Design review of a minibinder against the bacterial RNA-binding protein KhpA

Target sequence: MQRRDGQRPPQRPPRRERPPIDPDLAMNRLATLVRYIAGQLVDDPDAIQVRARRRGRAVILRLSVPHDQLGKVIGREGKIARAIRTMLGIAAVRQGVHASLTIDDQIDAQPTATS

Starting binder sequence: QFSWDADSEEEVEEQAEALAPAFIKGLKYLKEEAEEDDDEDTDKEELEEAVSIASEAFKDFLEEHAKKNPKAAKYFHKFQREARKILQ

The predicted pose of the binder on its target:
């Protein structure tokens, strides 16, 4: 009755997620992936920070880069960041977790809201 | 001749030069992770999707900037050659 989409997607059903053997290992592998890509994009790979947290099967990654390097990682309209997030999403599904990535310039930012 | 084009050309070329190996490192990481997995057909399809999305991001970058620096396209061709090797 109703067409879901009229586009030409190159799609297959997405892989079903698998439970990871060790979700902390998955978290560390995903952080390594982000560090690999971002380190190649910026002038000084030692100046970036990748922080990772896990809540169950959710892996929350934060990539912080120096302010003057932020455009190299995000790209105009976020197009480079979108490609990074796609690769991260594939790796996460393979390891049975869900990943999100925040990219900012808050190196050494305080985690508490001062309150 | 004002330096607007010269500065923009160098910035675009430098970013294209970094973008190719950055995406290739990500794709190689995905390939190496897939070698630990028994689902080779699905892993290859996902890797092909990652290559396609990275290619589109690279093309969009070039379409926005390549009028200022047509030499940046050589890094996209290098990316395509390396990505095909990864997919084989």
């Amino acid at each position: 009755m109703q067409r879901r989409d009229g586009q030409r997607p190159p799609q297959r059903p997405p892989r079903r997620e698998r439970p990871p053997i060790d979700p902390d290992l998955a978290m560390n592998r995903l952080a390594t992936l982000v560090r690999y890509i971002a380190g190649q994009l910026v002038d000084d790979p030692d100046a970036i920070q990748v922080r990772a947290r896990r809540r169950g099967r959710a892996v929350i990654l934060r990539l912080s880069v120096p302010h003057d390097q932020l455009g190299k990682v995000i790209g105009r309209e976020g197009k480079i960041a979108r490609a990074i997030r796609t690769m991260l999403g594939i790796a996460a599904v393979r390891q049975g977790v869900h990943a999100s990535l925040t990219i900012d310039d808050q190196i050494d930012a305080q985690p508490t809201a001062t309150s | 001749q004002f330096s607007w084009d010269a500065d923009s050309e160098e910035e675009v070329e430098e970013q294209a030069e970094a973008l190719a190996p950055a995406f290739i490192k990500g794709l190689k990481y995905l390939k190496e992770e897939a070698e630990e997995d028994d689902d080779e057909d699905t892993d290859k399809e996902e890797l092909e999707e990652a290559v396609s999305i990275a290619s589109e991001a690279f093309k969009d970058f070039l379409e926005e900037h390549a009028k200022k620096n047509p030499k940046a396209a050589k890094y996209f061709h290098k990316f395509q050659r390396e990505a095909r090797k990864i997919l084989q």

All structures and outcomes here are computational predictions, and none has been confirmed by experiment.

The variant with E45->D and A54->W is predicted to bind far worse than the starting design, which is the first template. On the binder's second helix, position 45 loses its salt bridge to target R12. Tryptophan, replacing an alanine that only grazes the target, reaches target I37, A83 and M87 and hydrogen-bonds to the A83 backbone. However, binder F23 loses target I80 and A83, and binder P21 loses target Q40, suggesting that the large ring crowds out existing packing.

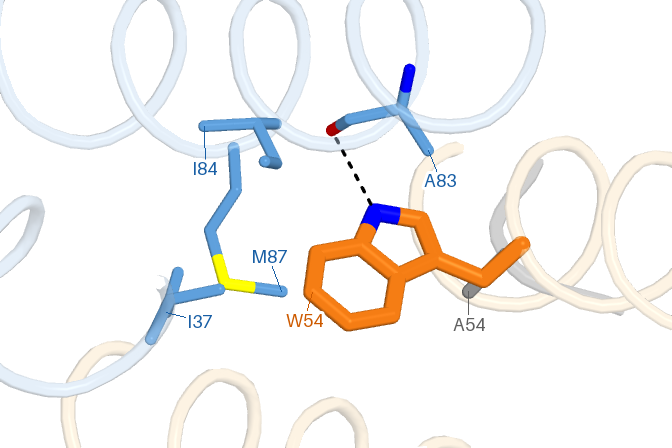
A54->W near target I37, A83, I84 and M87, with the old side chain gray, the new one orange and target residues blue. Dashes in these pictures mark polar contacts in a single prediction; only those that persist from model to model count as bonds in the text.

Substitutions Q15->H, A34->Q and H65->Y give a large predicted loss relative to the template. Histidine 15, on the first helix, settles against target K72 and I80, which glutamine only brushes. Position 34 stays marginal to target R94, and position 65 still rests on target R76. These contacts do not explain the loss.

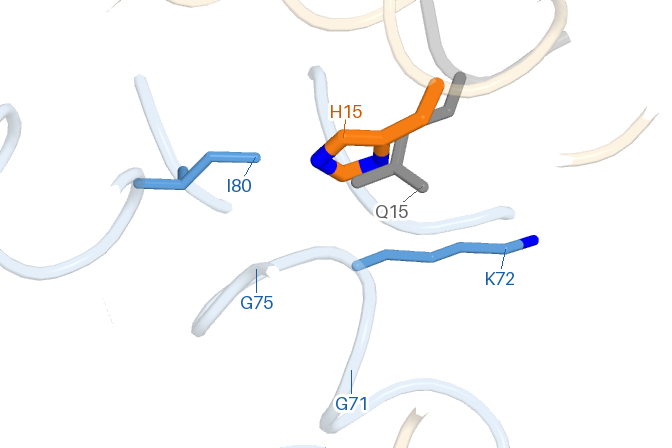
Q15->H with target G71, K72, G75 and I80.

The binding prediction for Q15->F with E64->Q is a gain, and this variant becomes the template. Phenylalanine lies against target L41, K72 and I80, where two aliphatic residues and a lysine stem plausibly suit a nonpolar ring. Glutamine 64 gives up a salt bridge to target K79, but hydrogen-bonds to target R76 and removes a negative charge near target E77. Binder W4 also gains target K72, and binder I53 gains target R82. Either substitution could be responsible.

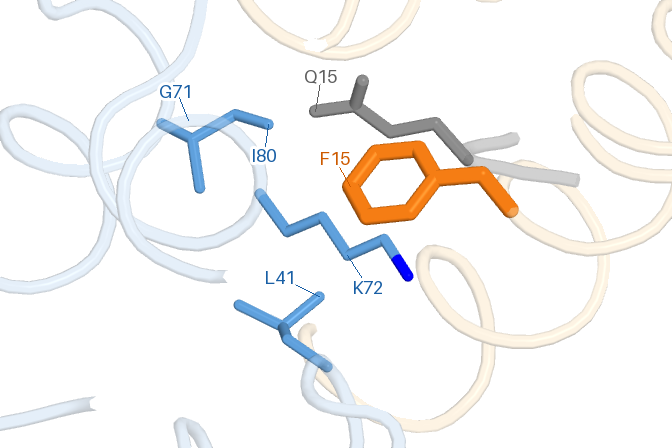
Q15->F with target L41, G71, K72 and I80.

The variant with A18->G, Y29->M and E33->L is predicted to be beneficial and is carried forward as the template. All three lie on the first helix, where position 18 remains marginal. Methionine keeps tyrosine's contacts with target L33 and A91 and adds target R29. Binder L33 covers target A91, R94 and Q95 as glutamate did. The salt bridge from position 33 to R94 and the hydrogen bonds to Q95 disappear, so this patch may prefer nonpolar cover, though no substitution is isolated.

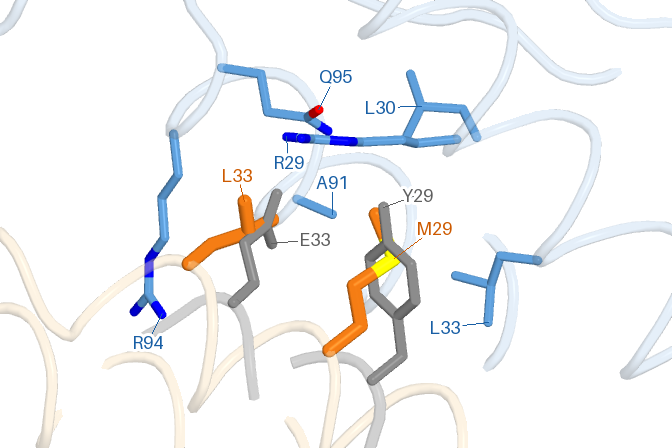
E33->L and Y29->M with target R29, L30, L33, A91, R94 and Q95.

Substitutions D43->W and E46->Y greatly weaken predicted binding relative to the template. Both acids, early in the second helix, form salt bridges with target R94. The aromatics touch target I90 but cannot pair with the arginine's charge, and binder D37 takes up a bridge to it instead. Added bulk, or the loss of both acids together, may be the cost.

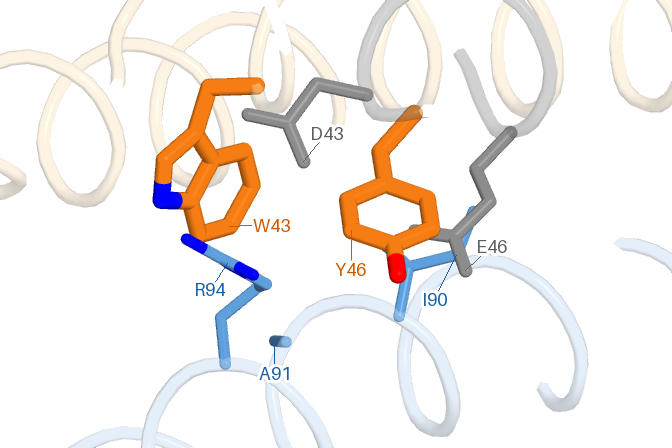
D43->W and E46->Y with target I90, A91 and R94.

For S3->G with E56->D, the prediction is essentially no change, so the template stands. Position 3, in the N-terminal loop, has no lasting target contact either way. Aspartate 56 forms a salt bridge with target K79 that glutamate lacks, with no evident benefit.

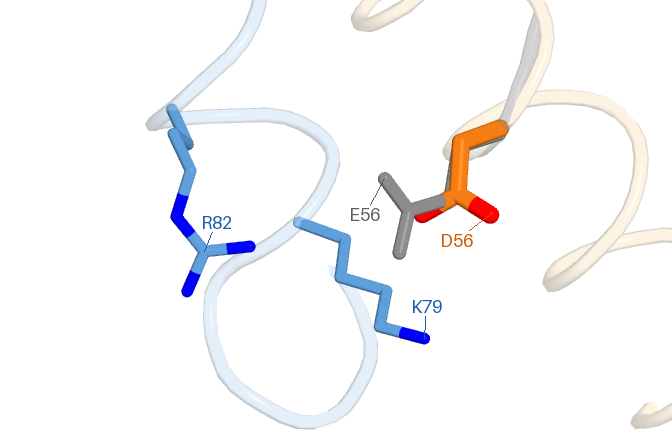
E56->D with target K79 and R82.

The variant with F15->Q, I53->L and A54->G is predicted to be highly detrimental. It has no reliable modelled pose, so only the old contacts can guide an explanation. It removes the ring from target L41, K72 and I80, reshapes the side chain resting on target R82, A83 and T86, and puts a flexible glycine in the second helix. Any of these could contribute.

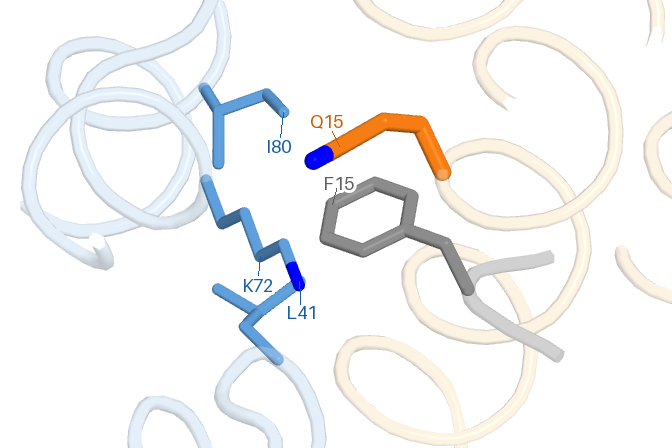
F15->Q with target L41, K72 and I80.

Substitutions F2->Y and D43->G leave predicted binding about level with the template, which is retained. Tyrosine keeps the loop's contact with target L70 and I74. Glycine gives up the salt bridge and backbone hydrogen bond to target R94. Binder D43 therefore looks dispensable, at least while binder E46 remains.

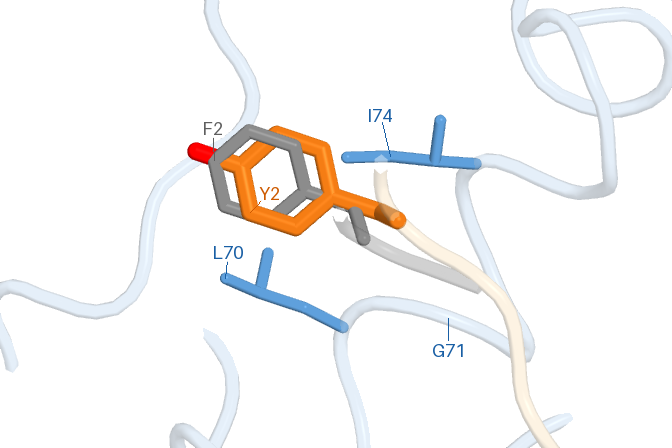
F2->Y with target L70, G71 and I74.

The prediction for W4->Y with E49->Y is no real change, and neither is adopted. The smaller ring at position 4 still lies against target G71 and K72. Tyrosine 49 adds a hydrogen bond to target R82 and contact with target T86 where glutamate has no steady partner, but these additions bring no apparent gain.

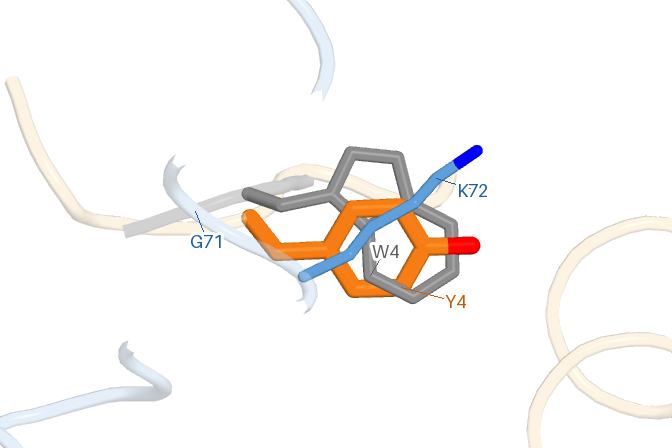
W4->Y with target G71 and K72.

The variant with D37->E and D39->Y is predicted to be inconsequential, leaving the template in place. Both sit in the loop between the binder's helices. Position 37 loses its salt bridge to target R18, and position 39 stays clear of the target. That bridge appears to contribute little, perhaps because it joins two flexible segments.

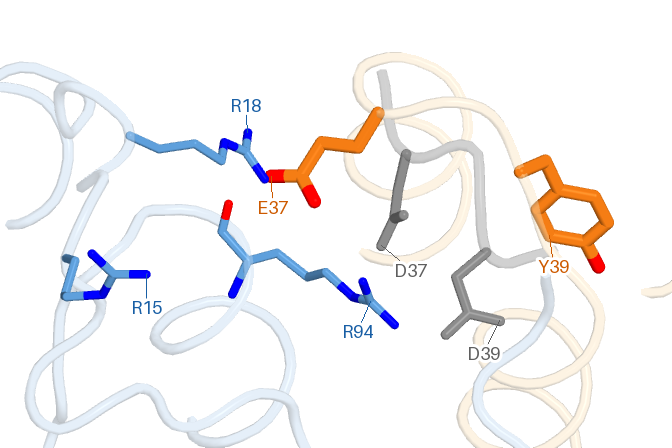
D37->E and D39->Y with target R15, R18 and R94.

Substitutions F15->L, L33->R and D43->E sharply weaken predicted binding, and no dependable pose emerges. The template's ring at position 15 is lost, and the acid facing target R94 is lengthened. Arginine replaces a binder leucine that covers target A91, R94 and Q95, so repulsion from R94 is plausible but unproven.

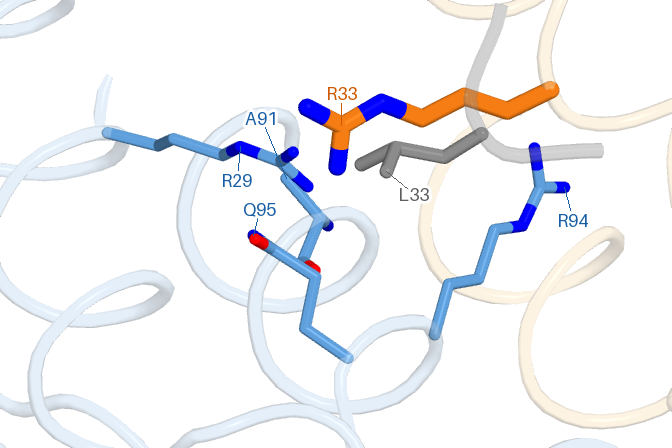
L33->R, with the variant laid onto the template's pose, beside target R29, A91, R94 and Q95.

For F2->L, E56->D and D60->S together, the prediction is little change, and the template is kept. Leucine holds target L70 but lets go of I74. Serine 60 loses salt bridges to target R76 and K79, while aspartate 56 picks up K79. One acid may be standing in for the other along the second helix.

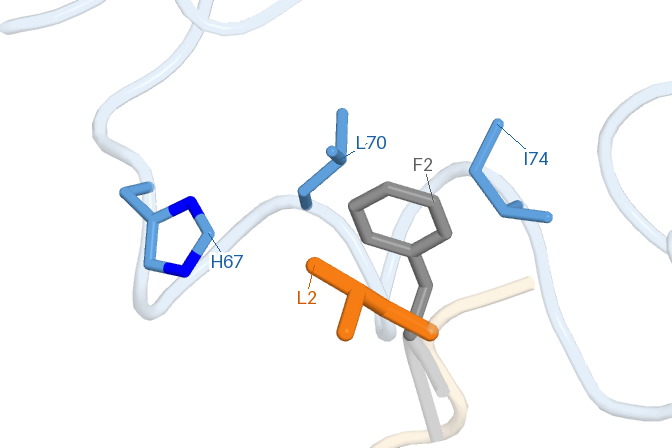
F2->L with target H67, L70 and I74.

The variant with F15->L and A34->G is predicted to bind far worse. Leucine makes no steady contact where phenylalanine meets target L41, K72 and I80, suggesting that being hydrophobic is not enough without the ring's reach and shape. Position 34 still only skims target R94, although glycine could also destabilize the first helix.

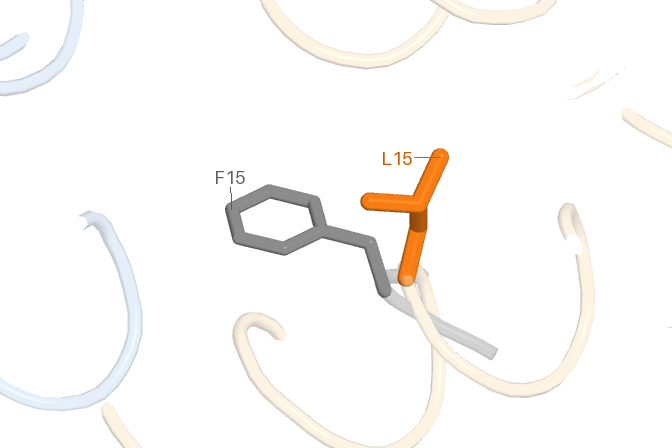
F15->L, with the old binder laid onto the new pose and no target residue close enough to draw.

Substitutions F15->Y and E36->I weaken predicted binding relative to the template. Tyrosine keeps target L41 and K72 and hydrogen-bonds to the K72 backbone, but loses I80, which binder L19 now touches. The hydroxyl may draw the ring out of its preferred seat. In the loop, position 36 loses only a glancing contact with target R18.

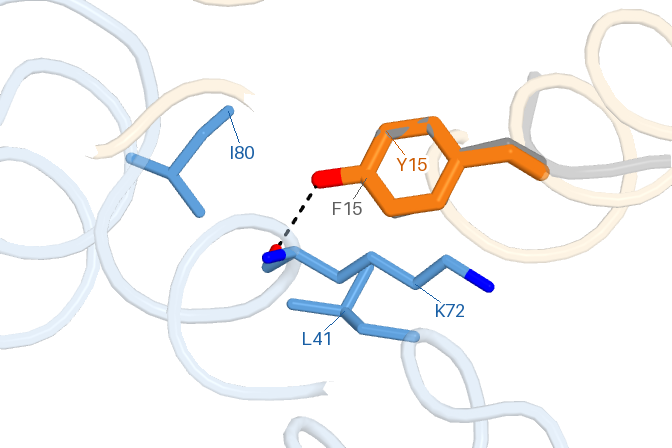
F15->Y with target L41, K72 and I80.

The prediction for F15->K, G26->M and D43->H is a large loss. Lysine only brushes the area around target L41 and K72, bringing a positive charge near another lysine. Histidine 43 hydrogen-bonds to target R94 without the salt bridge. Methionine 26 reaches target L33, I37, M87 and L88, yet binder A22, K25 and A57 each lose contact with a target partner. The missing ring, crowding at position 26, or both may be responsible.

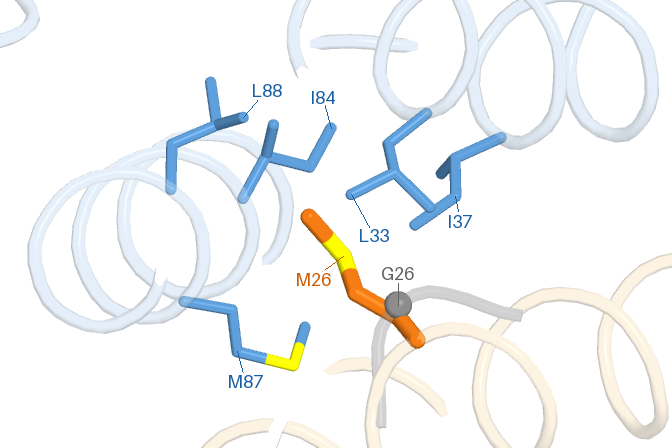
G26->M with target L33, I37, I84, M87 and L88.

The variant with A22->Q and E56->T is predicted to be highly detrimental and yields no trustworthy pose. In the template, binder A22 sits against target I37 and Q40, where a longer polar side chain may not fit. Position 56 is peripheral and accepts aspartate, which makes position 22 the likelier cause, although threonine is also a poor helix former.

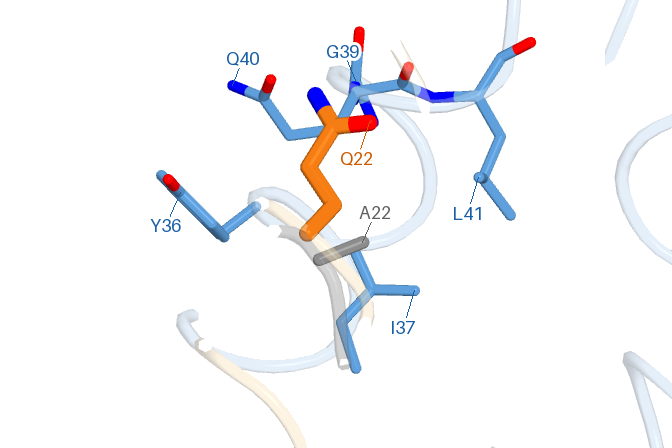
A22->Q, with the variant laid onto the template's pose, beside target Y36, I37, G39, Q40 and L41.

Substitutions E46->F, A54->W and Q64->N greatly weaken predicted binding. Phenylalanine touches target I90 and R94 without glutamate's salt bridge, and asparagine stays on target R76. Tryptophan reaches target I37, A83, I84 and M87, but the pose shifts, with binder L19 losing target L41 and binder F23 losing target A83. As in the earlier W54 variant, the ring seems to displace neighboring packing.

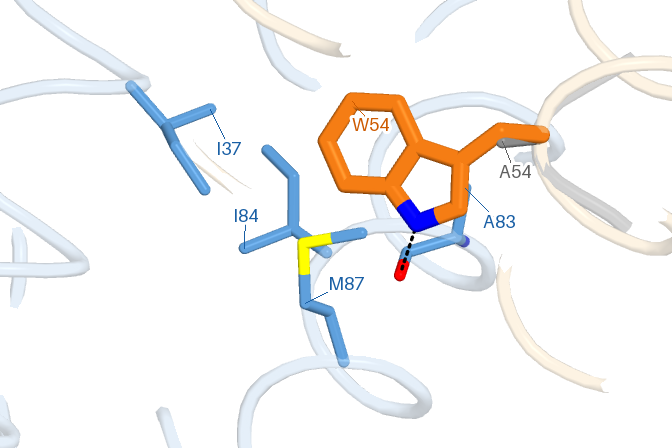
A54->W with target I37, A83, I84 and M87.

The binding prediction for F23->Y with E46->Y is a loss. Tyrosine 23 keeps target A83 and M87 but trades packing against I80 for a hydrogen bond to its backbone, and binder A57 loses target K79 and I80. Position 46 again gives up its bridge to target R94. The cost could come from that missing charge or from a hydroxyl in a largely nonpolar site.

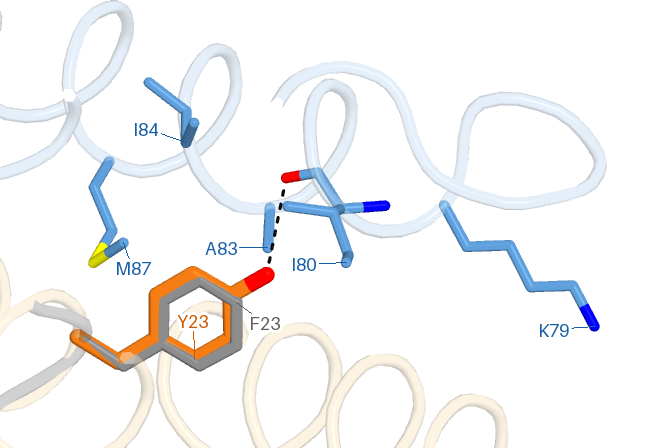
F23->Y with target K79, I80, A83, I84 and M87.

The variant with F2->R and K25->R is predicted to bind about as well as the template and is not adopted. Arginine 25 preserves lysine's contacts with target L33 and Y36, presumably through a similar aliphatic stem. Arginine 2 leaves target L70 and I74 altogether, suggesting that this loop contact matters little.

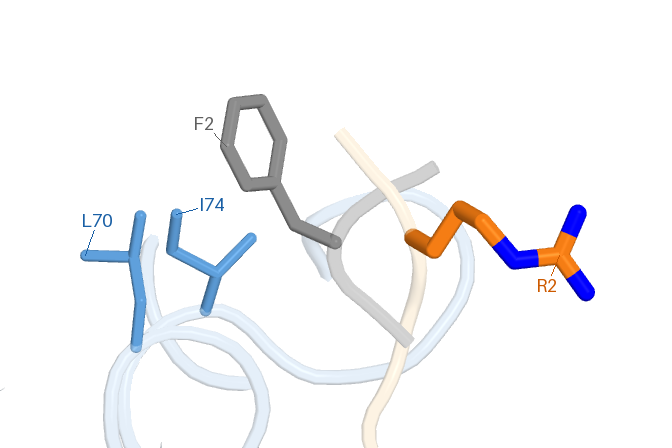
F2->R with target L70 and I74.

The best design overall carries Q15->F, A18->G, Y29->M, E33->L and E64->Q. It is predicted to bind far better than the starting design, and its interface is modelled with confidence.

Final binder sequence: QFSWDADSEEEVEEFAEGLAPAFIKGLKMLKELAEEDDDEDTDKEELEEAVSIASEAFKDFLEQHAKKNPKAAKYFHKFQREARKILQ

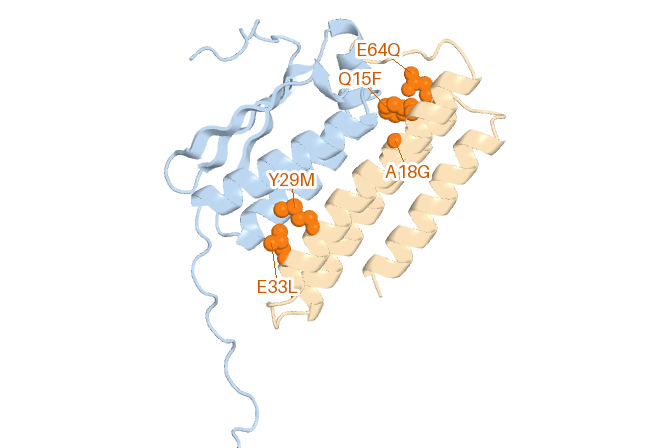
The final complex, with the target pale blue, the binder pale orange and side chains that differ from the start as orange spheres.

The predictions favor nonpolar side chains along the binder's first helix, facing KhpA's helical surface. Phenylalanine is preferred at position 15, against target L41, K72 and I80. Every variant replacing it fares worse, though each carries other substitutions too. Binder F23, L27 and L30 cover the patch around target M87, and binder M29 and L33 extend that cover across target A91. On the second helix, binder I53 rests on target A83 and T86, and neutral Q64 is compatible with target R76. An acid at binder position 46, paired with target R94, is worth keeping, since all variants with an aromatic there do worse.

The predictions also favor small residues at binder positions 22, 26 and 54, where larger ones appear only in much poorer variants. Avoid bulk there, hydroxyls on the rings at 15 and 23, and probably positive charge at 15 or 33. Binder positions 2, 4, 37, 39, 49, 56 and 60 tolerate the substitutions tried, and extra polar contacts at 49 and 56 bring no predicted gain.